Interviewer: The starting design is a nanobody against an HTH crp-type domain-containing protein from Pseudomonadota.

Target: MLLLGRKTALEKVAAFVLEMDERQAHPHVLVLLMGRRDIADYLGLKLETVSRAFSSLQDERVLRFIGPNNKRLIIQRRAELAQQGV

Nanobody: EVQLVESGGGLVQPGGSLTLSCAASGFTFSFKSMAWYRQAPGKKRELVAGISIFGRTKYMDSVKGRFTISRDNAKNSVYLQMNSLRAEDTAVYYCARTRRSDSDGFTIVDSWGQGTLVTVSS

Predicted structure:
């Protein structure tokens, strides 16, 4: 069904987080090695859209950033995040 | 400017069905949890159902199995299908934009609609 082939910005950011989690073998603290601009370019999104998507995921308690630079996070609800798979 | 516009309320007999709709505008709809609340005369406004950004739902006990919340992100809309309606379901129903809490879900409301009246009466 075409619904499975369409990804919203939120779904793209969620899938990105899952990809980084897999690459780091499911760490307790996930480290994002790309800045927000690089993530936006990688996903084909505007910078502000990526920032808002991360804020939405945190407001929804899917993930939580730790530390002052927003590059380290803990996935709080992995099952919900995983439902956004490709 | 955030706008939530409810529709679909009306008079219905006990045992009947009604579908409420809420059209949202002025924000990125898919980035926000949504809920339906209701308020009967003289009572506090109470959560009826909530739906998260990924489609996870929660219902108050008295409507579970009778009501279904859904969302359509392409239409910026949230719906409440109400079946097997009872007199105690009579209330003004409000669409709400919410944030999900760790414990009970949809109790942090940052925007309300104007409400739509549902009357269940013979």
């Amino acid at each position: 069904m075409l619904l499975l082939g369409r990804k919203t910005a939120l779904e793209k950011v969620a899938a990105f987080v899952l990809e980084m989690d897999e690459r780091q073998a499911h760490p307790h603290v996930l480290v994002l090695l790309m800045g927000r601009r690089d993530i936006a370019d990688y996903l084909g999104l505007k910078l502000e859209t990526v920032s808002r998507a991360f804020s939405s995921l945190q407001d929804e308690r899917v993930l939580r950033f730790i530390g002052p630079n927003n590059k380290r996070l803990i996935i709080q609800r992995r099952a919900e995040l995983a439902q956004q798979g490709v | 400017e955030v706008q939530l516009v409810e529709s679909g309320g009306g008079l219905v007999q006990p045992g009947g069905s009604l579908t409420l709709s809420c059209a949202a505008s002025g924000f990125t709809f898919s980035f926000k949890s949504m809920a339906w609340y209701r308020q009967a005369p003289g009572k506090k406004r109470e959560l009826v159902a909530g739906i998260s950004i990924f489609g996870r739902t929660k219902y108050m006990d008295s409507v579970k199995g009778r009501f279904t919340i859904s969302r359509d992100n392409a239409k910026n809309s949230v719906y409440l299908q109400m079946n097997s309606l009872r007199a105690e379901d009579t209330a003004v129903y409000y669409c709400a934009r919410t944030r999900r809490s760790d414990s009970d879900g949809f109790t942090i409301v940052d925007s309300w609609g104007q409400g739509t009246l549902v009357t269940v009466s013979s």

How does it sit?

Designer: All structures and outcomes here are computed, not measured. Numbering runs sequentially along each chain, without an antibody scheme.

In CDR1, the first binding loop, Phe31 rests against target Leu10, Arg52, Ala53 and Ser56, while Ser33 hydrogen-bonds to target Glu60. In CDR2, Ile53 meets target Leu10 and Glu60, and Phe54 lies against target Leu10, Leu57, Glu80 and Gln84. In CDR3, Arg99, Arg100 and Asp102 form salt bridges with target Asp59, Glu80 and Arg61, respectively. Binder Arg56 also pairs with that Glu80.

Interviewer: What happens on mutating the binder's serine 33 to isoleucine, isoleucine 53 to lysine and phenylalanine 54 to glutamine?

Designer: The mutant ranks lower than the start, our working design, and has no reliable pose. It removes the hydroxyl that bonds to target Glu60 and puts polar groups where two hydrophobic side chains covered target Leu10. Any of these could hurt.

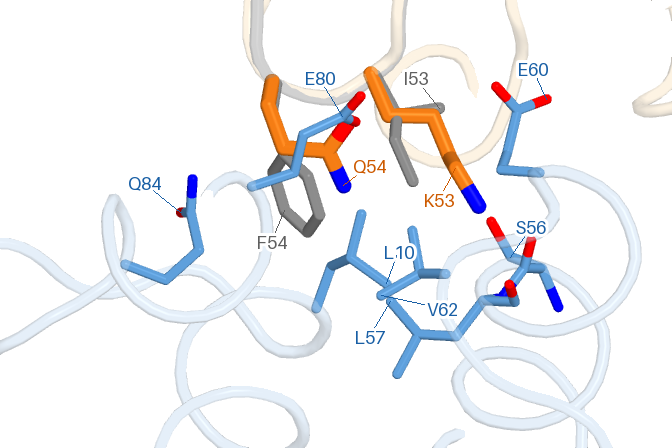
Phenylalanine 54 to glutamine and isoleucine 53 to lysine, overlaid on the earlier pose, with old side chains gray, new ones orange and target residues, including Leu10 and Glu60, blue. Here and below, any dashes link polar atoms that lie close in one sampled model; a bond that most other predictions lack is treated as absent in the text.

Interviewer: And serine 33 to histidine, serine 52 to arginine and arginine 99 to histidine?

Designer: This also ranks lower, with uncertain placement. Two small residues near target Glu60 become bulky, and the arginine paired with target Asp59 goes. Crowding and lost charge are both plausible causes.

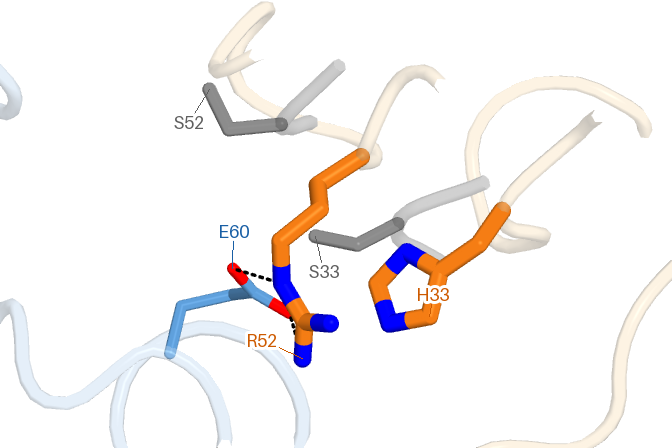
Serine 33 to histidine and serine 52 to arginine, beside target Glu60.

Interviewer: What about isoleucine 53 to arginine alone?

Designer: It ranks lower. Isoleucine sits against target Leu10 and Glu60. Arginine might seem a partner for the glutamate, but no dependable pose emerges, and its long, charged side chain may fit poorly beside the leucine.

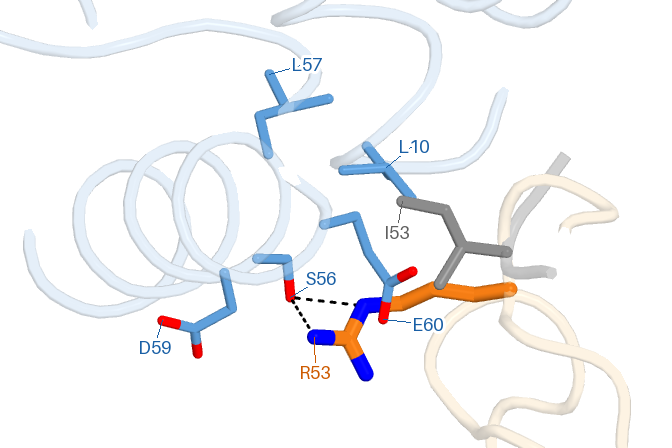
Isoleucine 53 to arginine, near target Leu10 and Glu60.

Interviewer: Phenylalanine 54 to threonine?

Designer: The ranking drops. The new contacts are uncertain, but threonine is probably too small to replace the ring's coverage of target Leu10 and Leu57.

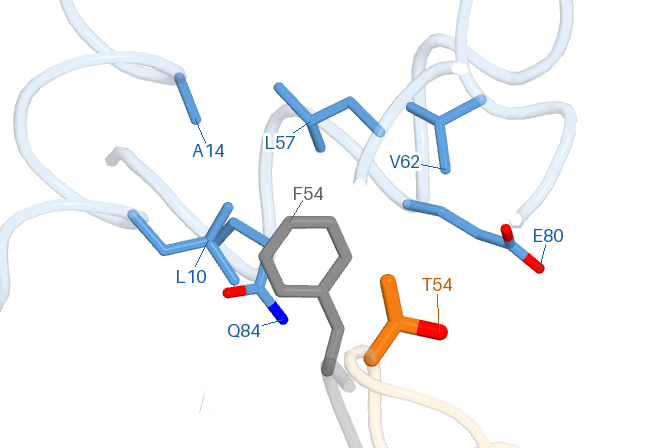
Phenylalanine 54 to threonine, among target Leu10, Leu57 and Glu80.

Interviewer: How does threonine 98 to histidine fare?

Designer: Lower than the working design. Threonine only grazes target Glu60, and the mutant cannot be placed reliably, so contacts explain little. A larger residue might disturb the base of CDR3.

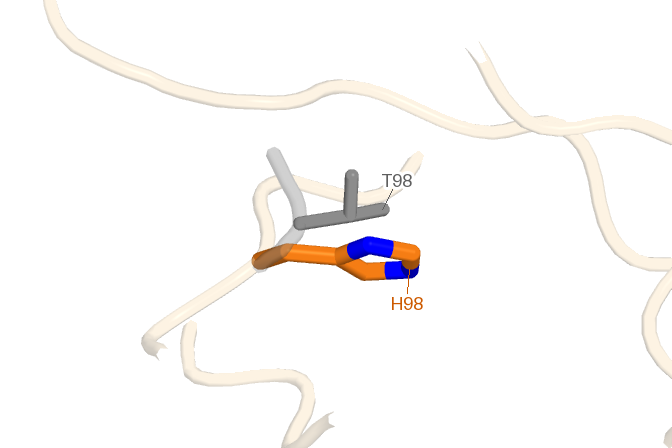
Threonine 98 to histidine, with no target residue near enough to show.

Interviewer: Take lysine 58 to asparagine, aspartate 104 to serine and isoleucine 108 to proline together.

Designer: They rank about level with the working design and are not kept. None of these positions holds a steady target contact before or after. Binder Arg100, however, leaves target Arg77 and Glu80 to lie against target Arg61.

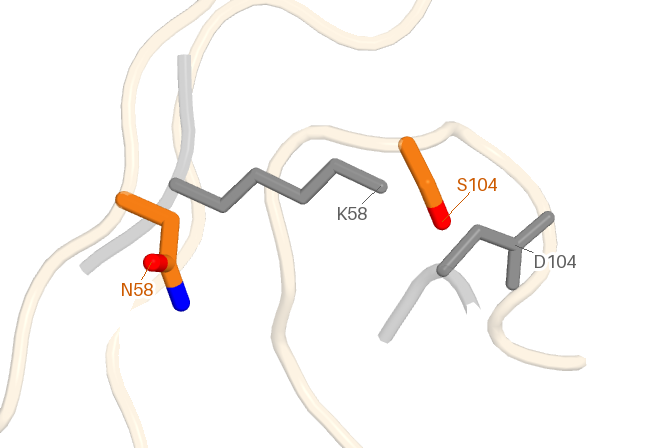
Aspartate 104 to serine and lysine 58 to asparagine, with no target residue close enough to draw.

Interviewer: And isoleucine 108 to proline by itself?

Designer: The rank is essentially unchanged, so the start stays. Position 108 still lacks a steady contact. Binder Arg100 again loses its salt bridge to target Glu80, while binder Ser101 gains hydrogen bonds to target Glu60, perhaps compensating.

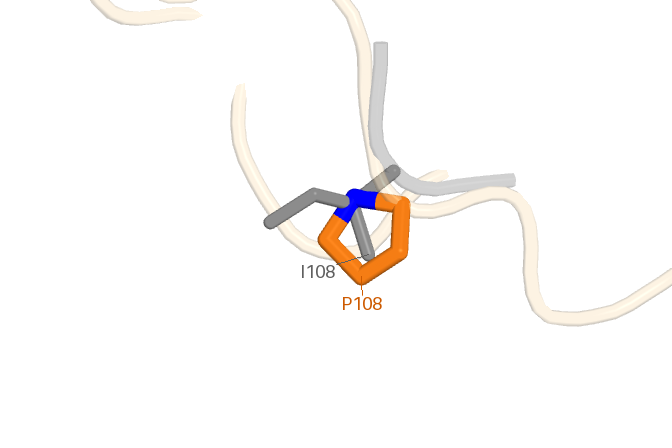
Isoleucine 108 to proline, with no target residue in range.

Interviewer: What does arginine 100 to threonine do?

Designer: That mutant ranks lower, without a trustworthy pose. Arginine lies along target Glu60 and Arg77 and pairs with Glu80. Its reach and charge apparently outweigh any repulsion from Arg77, and threonine offers neither.

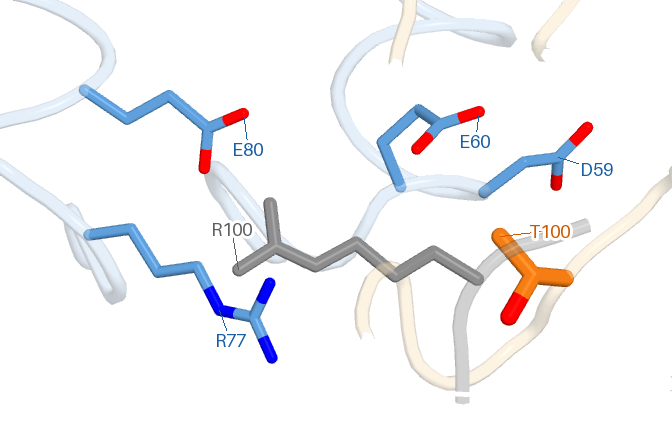
Arginine 100 to threonine, near target Glu60, Arg77 and Glu80.

Interviewer: Phenylalanine 54 to tryptophan?

Designer: It ranks far higher and becomes the working design. Tryptophan keeps the contacts with target Leu10, Leu57, Glu80 and Gln84 and adds a hydrogen bond to Glu80. Its larger ring system, with an NH that phenylalanine lacks, plausibly suits a hydrophobic patch with a polar rim. Binder Arg100 also gains hydrogen bonds to the target backbone at Asp59 and Glu60, plus contact with Arg61.

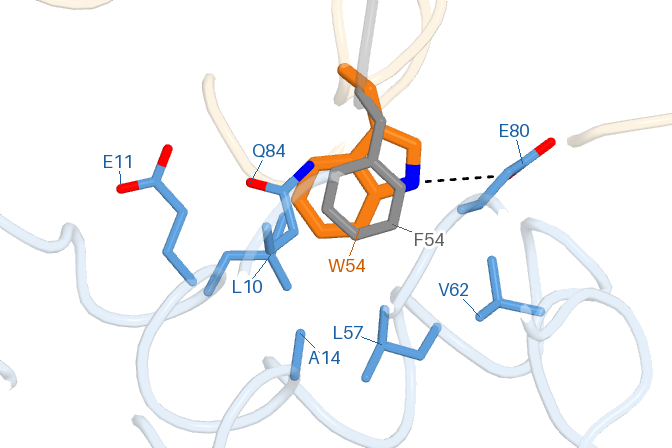
Phenylalanine 54 to tryptophan, among target Leu10, Leu57, Glu80 and Gln84.

Interviewer: From there, what about tryptophan 54 to valine, threonine 98 to tyrosine and aspartate 102 to lysine?

Designer: Far lower, and the pose is unresolved. The large ring disappears, position 98 gains bulk, and the charge paired with target Arg61 is reversed. Their separate costs are unknown.

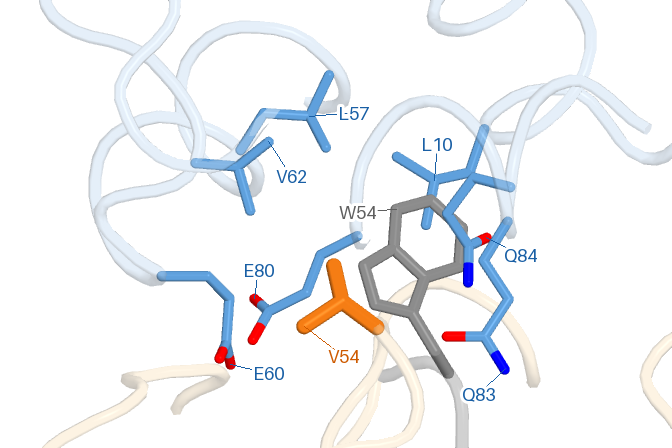
Tryptophan 54 to valine, near target Leu10, Leu57 and Glu80.

Interviewer: Aspartate 104 to glycine?

Designer: This one ranks lower. In the working design, Asp104 now forms a salt bridge with target Arg77, which glycine merely brushes. Binder Arg100 also loses contact with target Arg61 and Arg77 and a hydrogen bond to Glu60. New hydrogen bonds elsewhere apparently do not compensate in this version of the loop.

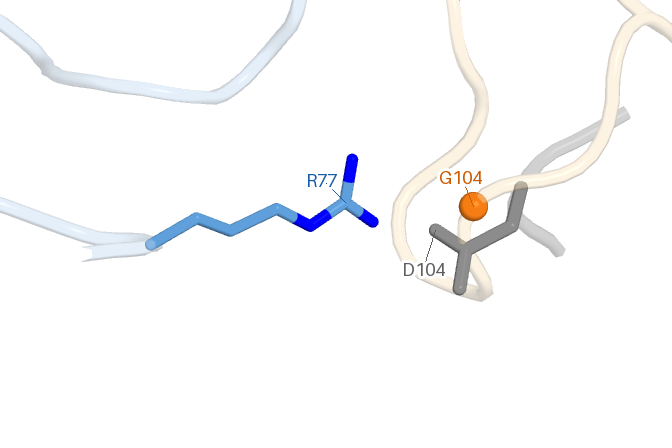
Aspartate 104 to glycine, beside target Arg77.

Interviewer: How about phenylalanine 31 to methionine?

Designer: Methionine ranks lower. It retains target Arg52, Ala53 and the backbone hydrogen bond to Ser56, but no longer nestles against Leu10, Thr49 or Ser56. A broad ring seems to cover this helical surface better than a flexible chain. Binder Asp104 also loses its salt bridge.

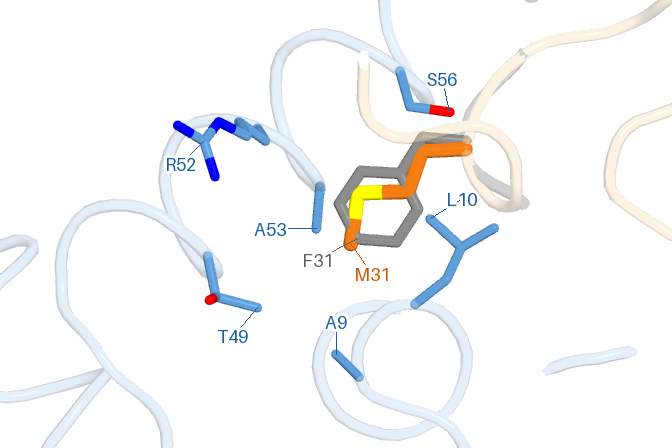
Phenylalanine 31 to methionine, near target Leu10, Thr49, Arg52, Ala53 and Ser56.

Interviewer: And threonine 98 to lysine?

Designer: It falls far below the working design, with no reliable placement. Threonine's faint contact with target Glu60 cannot explain that. As with histidine, the loop base may not accommodate a larger side chain.

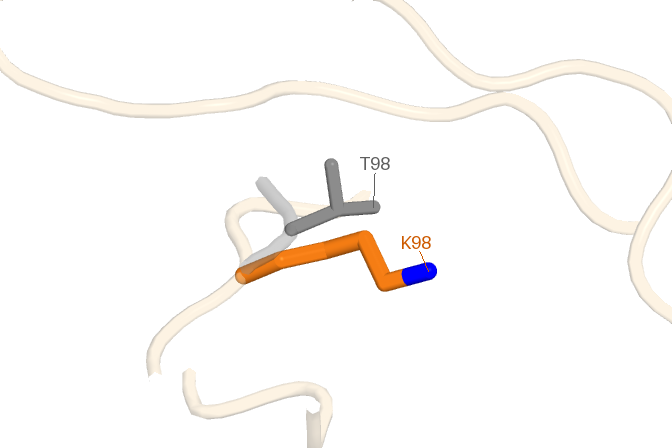
Threonine 98 to lysine, with no target residue near enough to draw.

Interviewer: What comes of serine 101 to glycine, serine 103 to glycine and aspartate 104 to glycine?

Designer: The mutant ranks higher, and all three mutations join the working design. Position 101 still grazes target Arg61, 103 still has no steady contact, and 104 loses its bridge to target Arg77. Binder Trp54 trades target Gln84 for Glu11. These contacts do not explain the gain. Since glycine 104 alone ranks lower, context matters: several glycines may let the loop bend into a better fit.

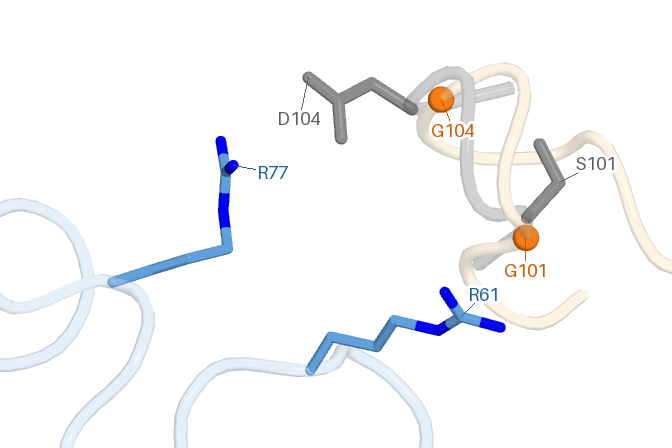
Serine 101 to glycine and aspartate 104 to glycine, with target Arg61 and Arg77.

Interviewer: Then serine 52 to glutamate, tryptophan 54 to leucine and glycine 101 to valine?

Designer: Together they rank far lower, leaving the pose uncertain. Leucine probably covers less of target Leu10, Glu11 and Leu57 than tryptophan does. The other positions have little target contact, but added charge or a stiffer loop could also contribute.

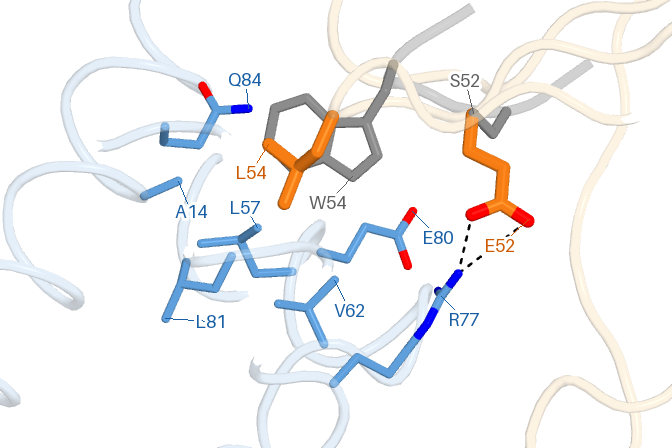
Tryptophan 54 to leucine and serine 52 to glutamate, with target Leu57, Arg77 and Glu80.

Interviewer: Lysine 32 to methionine?

Designer: The ranking drops sharply. In the working design, Lys32 forms a salt bridge with target Asp59. The mutant has no dependable pose, but methionine is similar in size and neutral, which suggests that the charge matters.

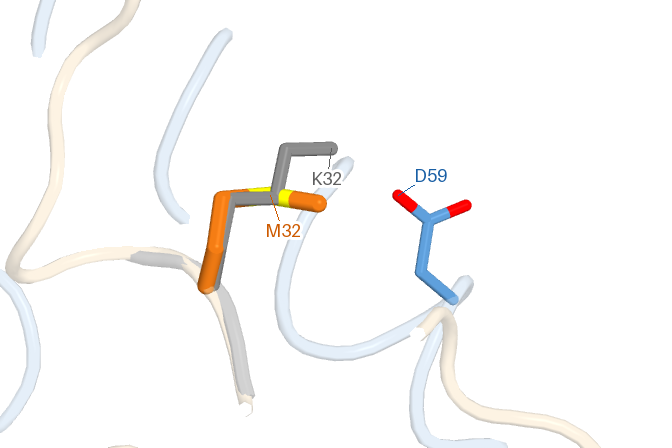
Lysine 32 to methionine, overlaid on the earlier pose beside target Asp59.

Interviewer: What about serine 30 to aspartate, isoleucine 53 to leucine and arginine 56 to serine?

Designer: That combination ranks far lower and cannot be placed with confidence. Beforehand, binder Ser30 only brushes target Leu10, and binder Arg56 no longer has a steady partner. Altered branching at 53, against target Leu10 and Glu60, could matter, as could the more negative overall charge.

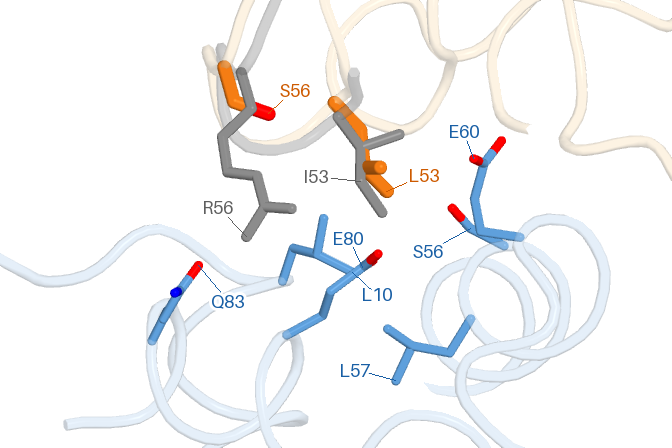
Isoleucine 53 to leucine and arginine 56 to serine, near target Leu10, Glu60 and Glu80.

Interviewer: And tryptophan 54 to phenylalanine, glycine 101 to phenylalanine and glycine 104 to serine?

Designer: Much lower, again without a clear pose. The ring against target Leu10, Glu11 and Leu57 shrinks, and two glycines with little target contact are replaced. Both packing and loop shape may suffer.

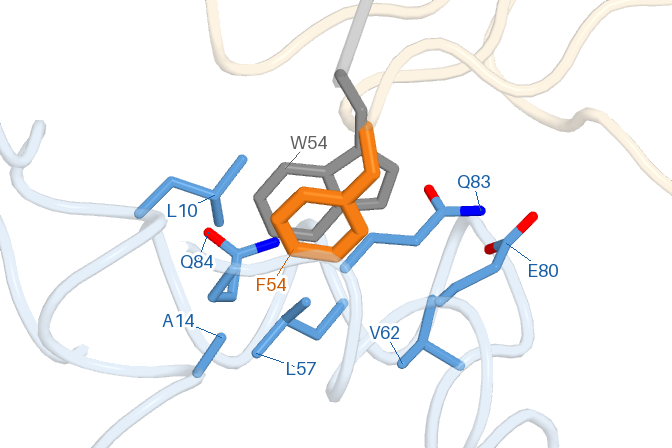
Tryptophan 54 to phenylalanine, among target Leu10, Leu57 and Glu80.

Interviewer: How do serine 30 to glutamate, threonine 98 to histidine and arginine 100 to lysine fare?

Designer: They rank far lower, with the new contacts unresolved. Arg100 engages target Asp59, Glu60, Arg61, Arg77 and Glu80, and lysine keeps its charge but lacks its flat, hydrogen-bonding tip. The other positions scarcely reach the target, yet histidine 98 alone ranks lower in the starting design, so lysine cannot be singled out.

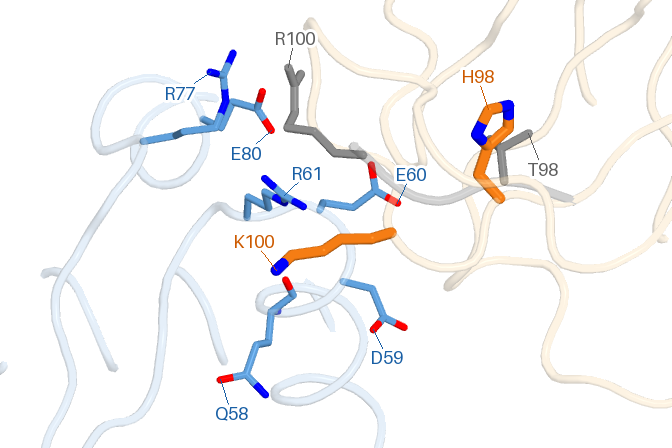
Arginine 100 to lysine and threonine 98 to histidine, overlaid on the earlier pose with target Asp59, Glu60, Arg61 and Glu80.

Interviewer: Which design ranks highest overall?

Designer: The one carrying phenylalanine 54 to tryptophan and the glycines at 101, 103 and 104. It ranks far above the start, although its predicted interface is only moderately confident.

Its sequence is: EVQLVESGGGLVQPGGSLTLSCAASGFTFSFKSMAWYRQAPGKKRELVAGISIWGRTKYMDSVKGRFTISRDNAKNSVYLQMNSLRAEDTAVYYCARTRRGDGGGFTIVDSWGQGTLVTVSS

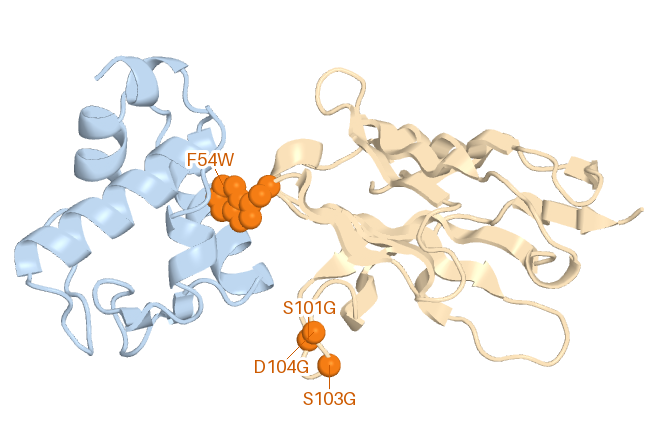
The final complex, with the target pale blue, the binder pale orange and side chains that differ from the start as orange spheres.

Interviewer: So what does this target want from a binder?

Designer: The predictions favor hydrophobic coverage around target Leu10, supplied by binder Phe31, Ile53 and especially Trp54, which also reaches target Leu57. Around that patch, they favor complementary polar groups: a positive residue at binder position 32 for target Asp59, and arginine at 100 to span target Glu60 and Glu80. Binder Ser33 bonding to target Glu60 and binder Asp102 pairing with target Arg61 fit the pattern, though neither is changed alone.

They also favor a small residue such as threonine at binder position 98, and the CDR3 glycines as a set. They argue against trading the aromatic rings for smaller side chains, placing a positive charge at 53, neutralizing 32 or 100, or adding bulk at 98.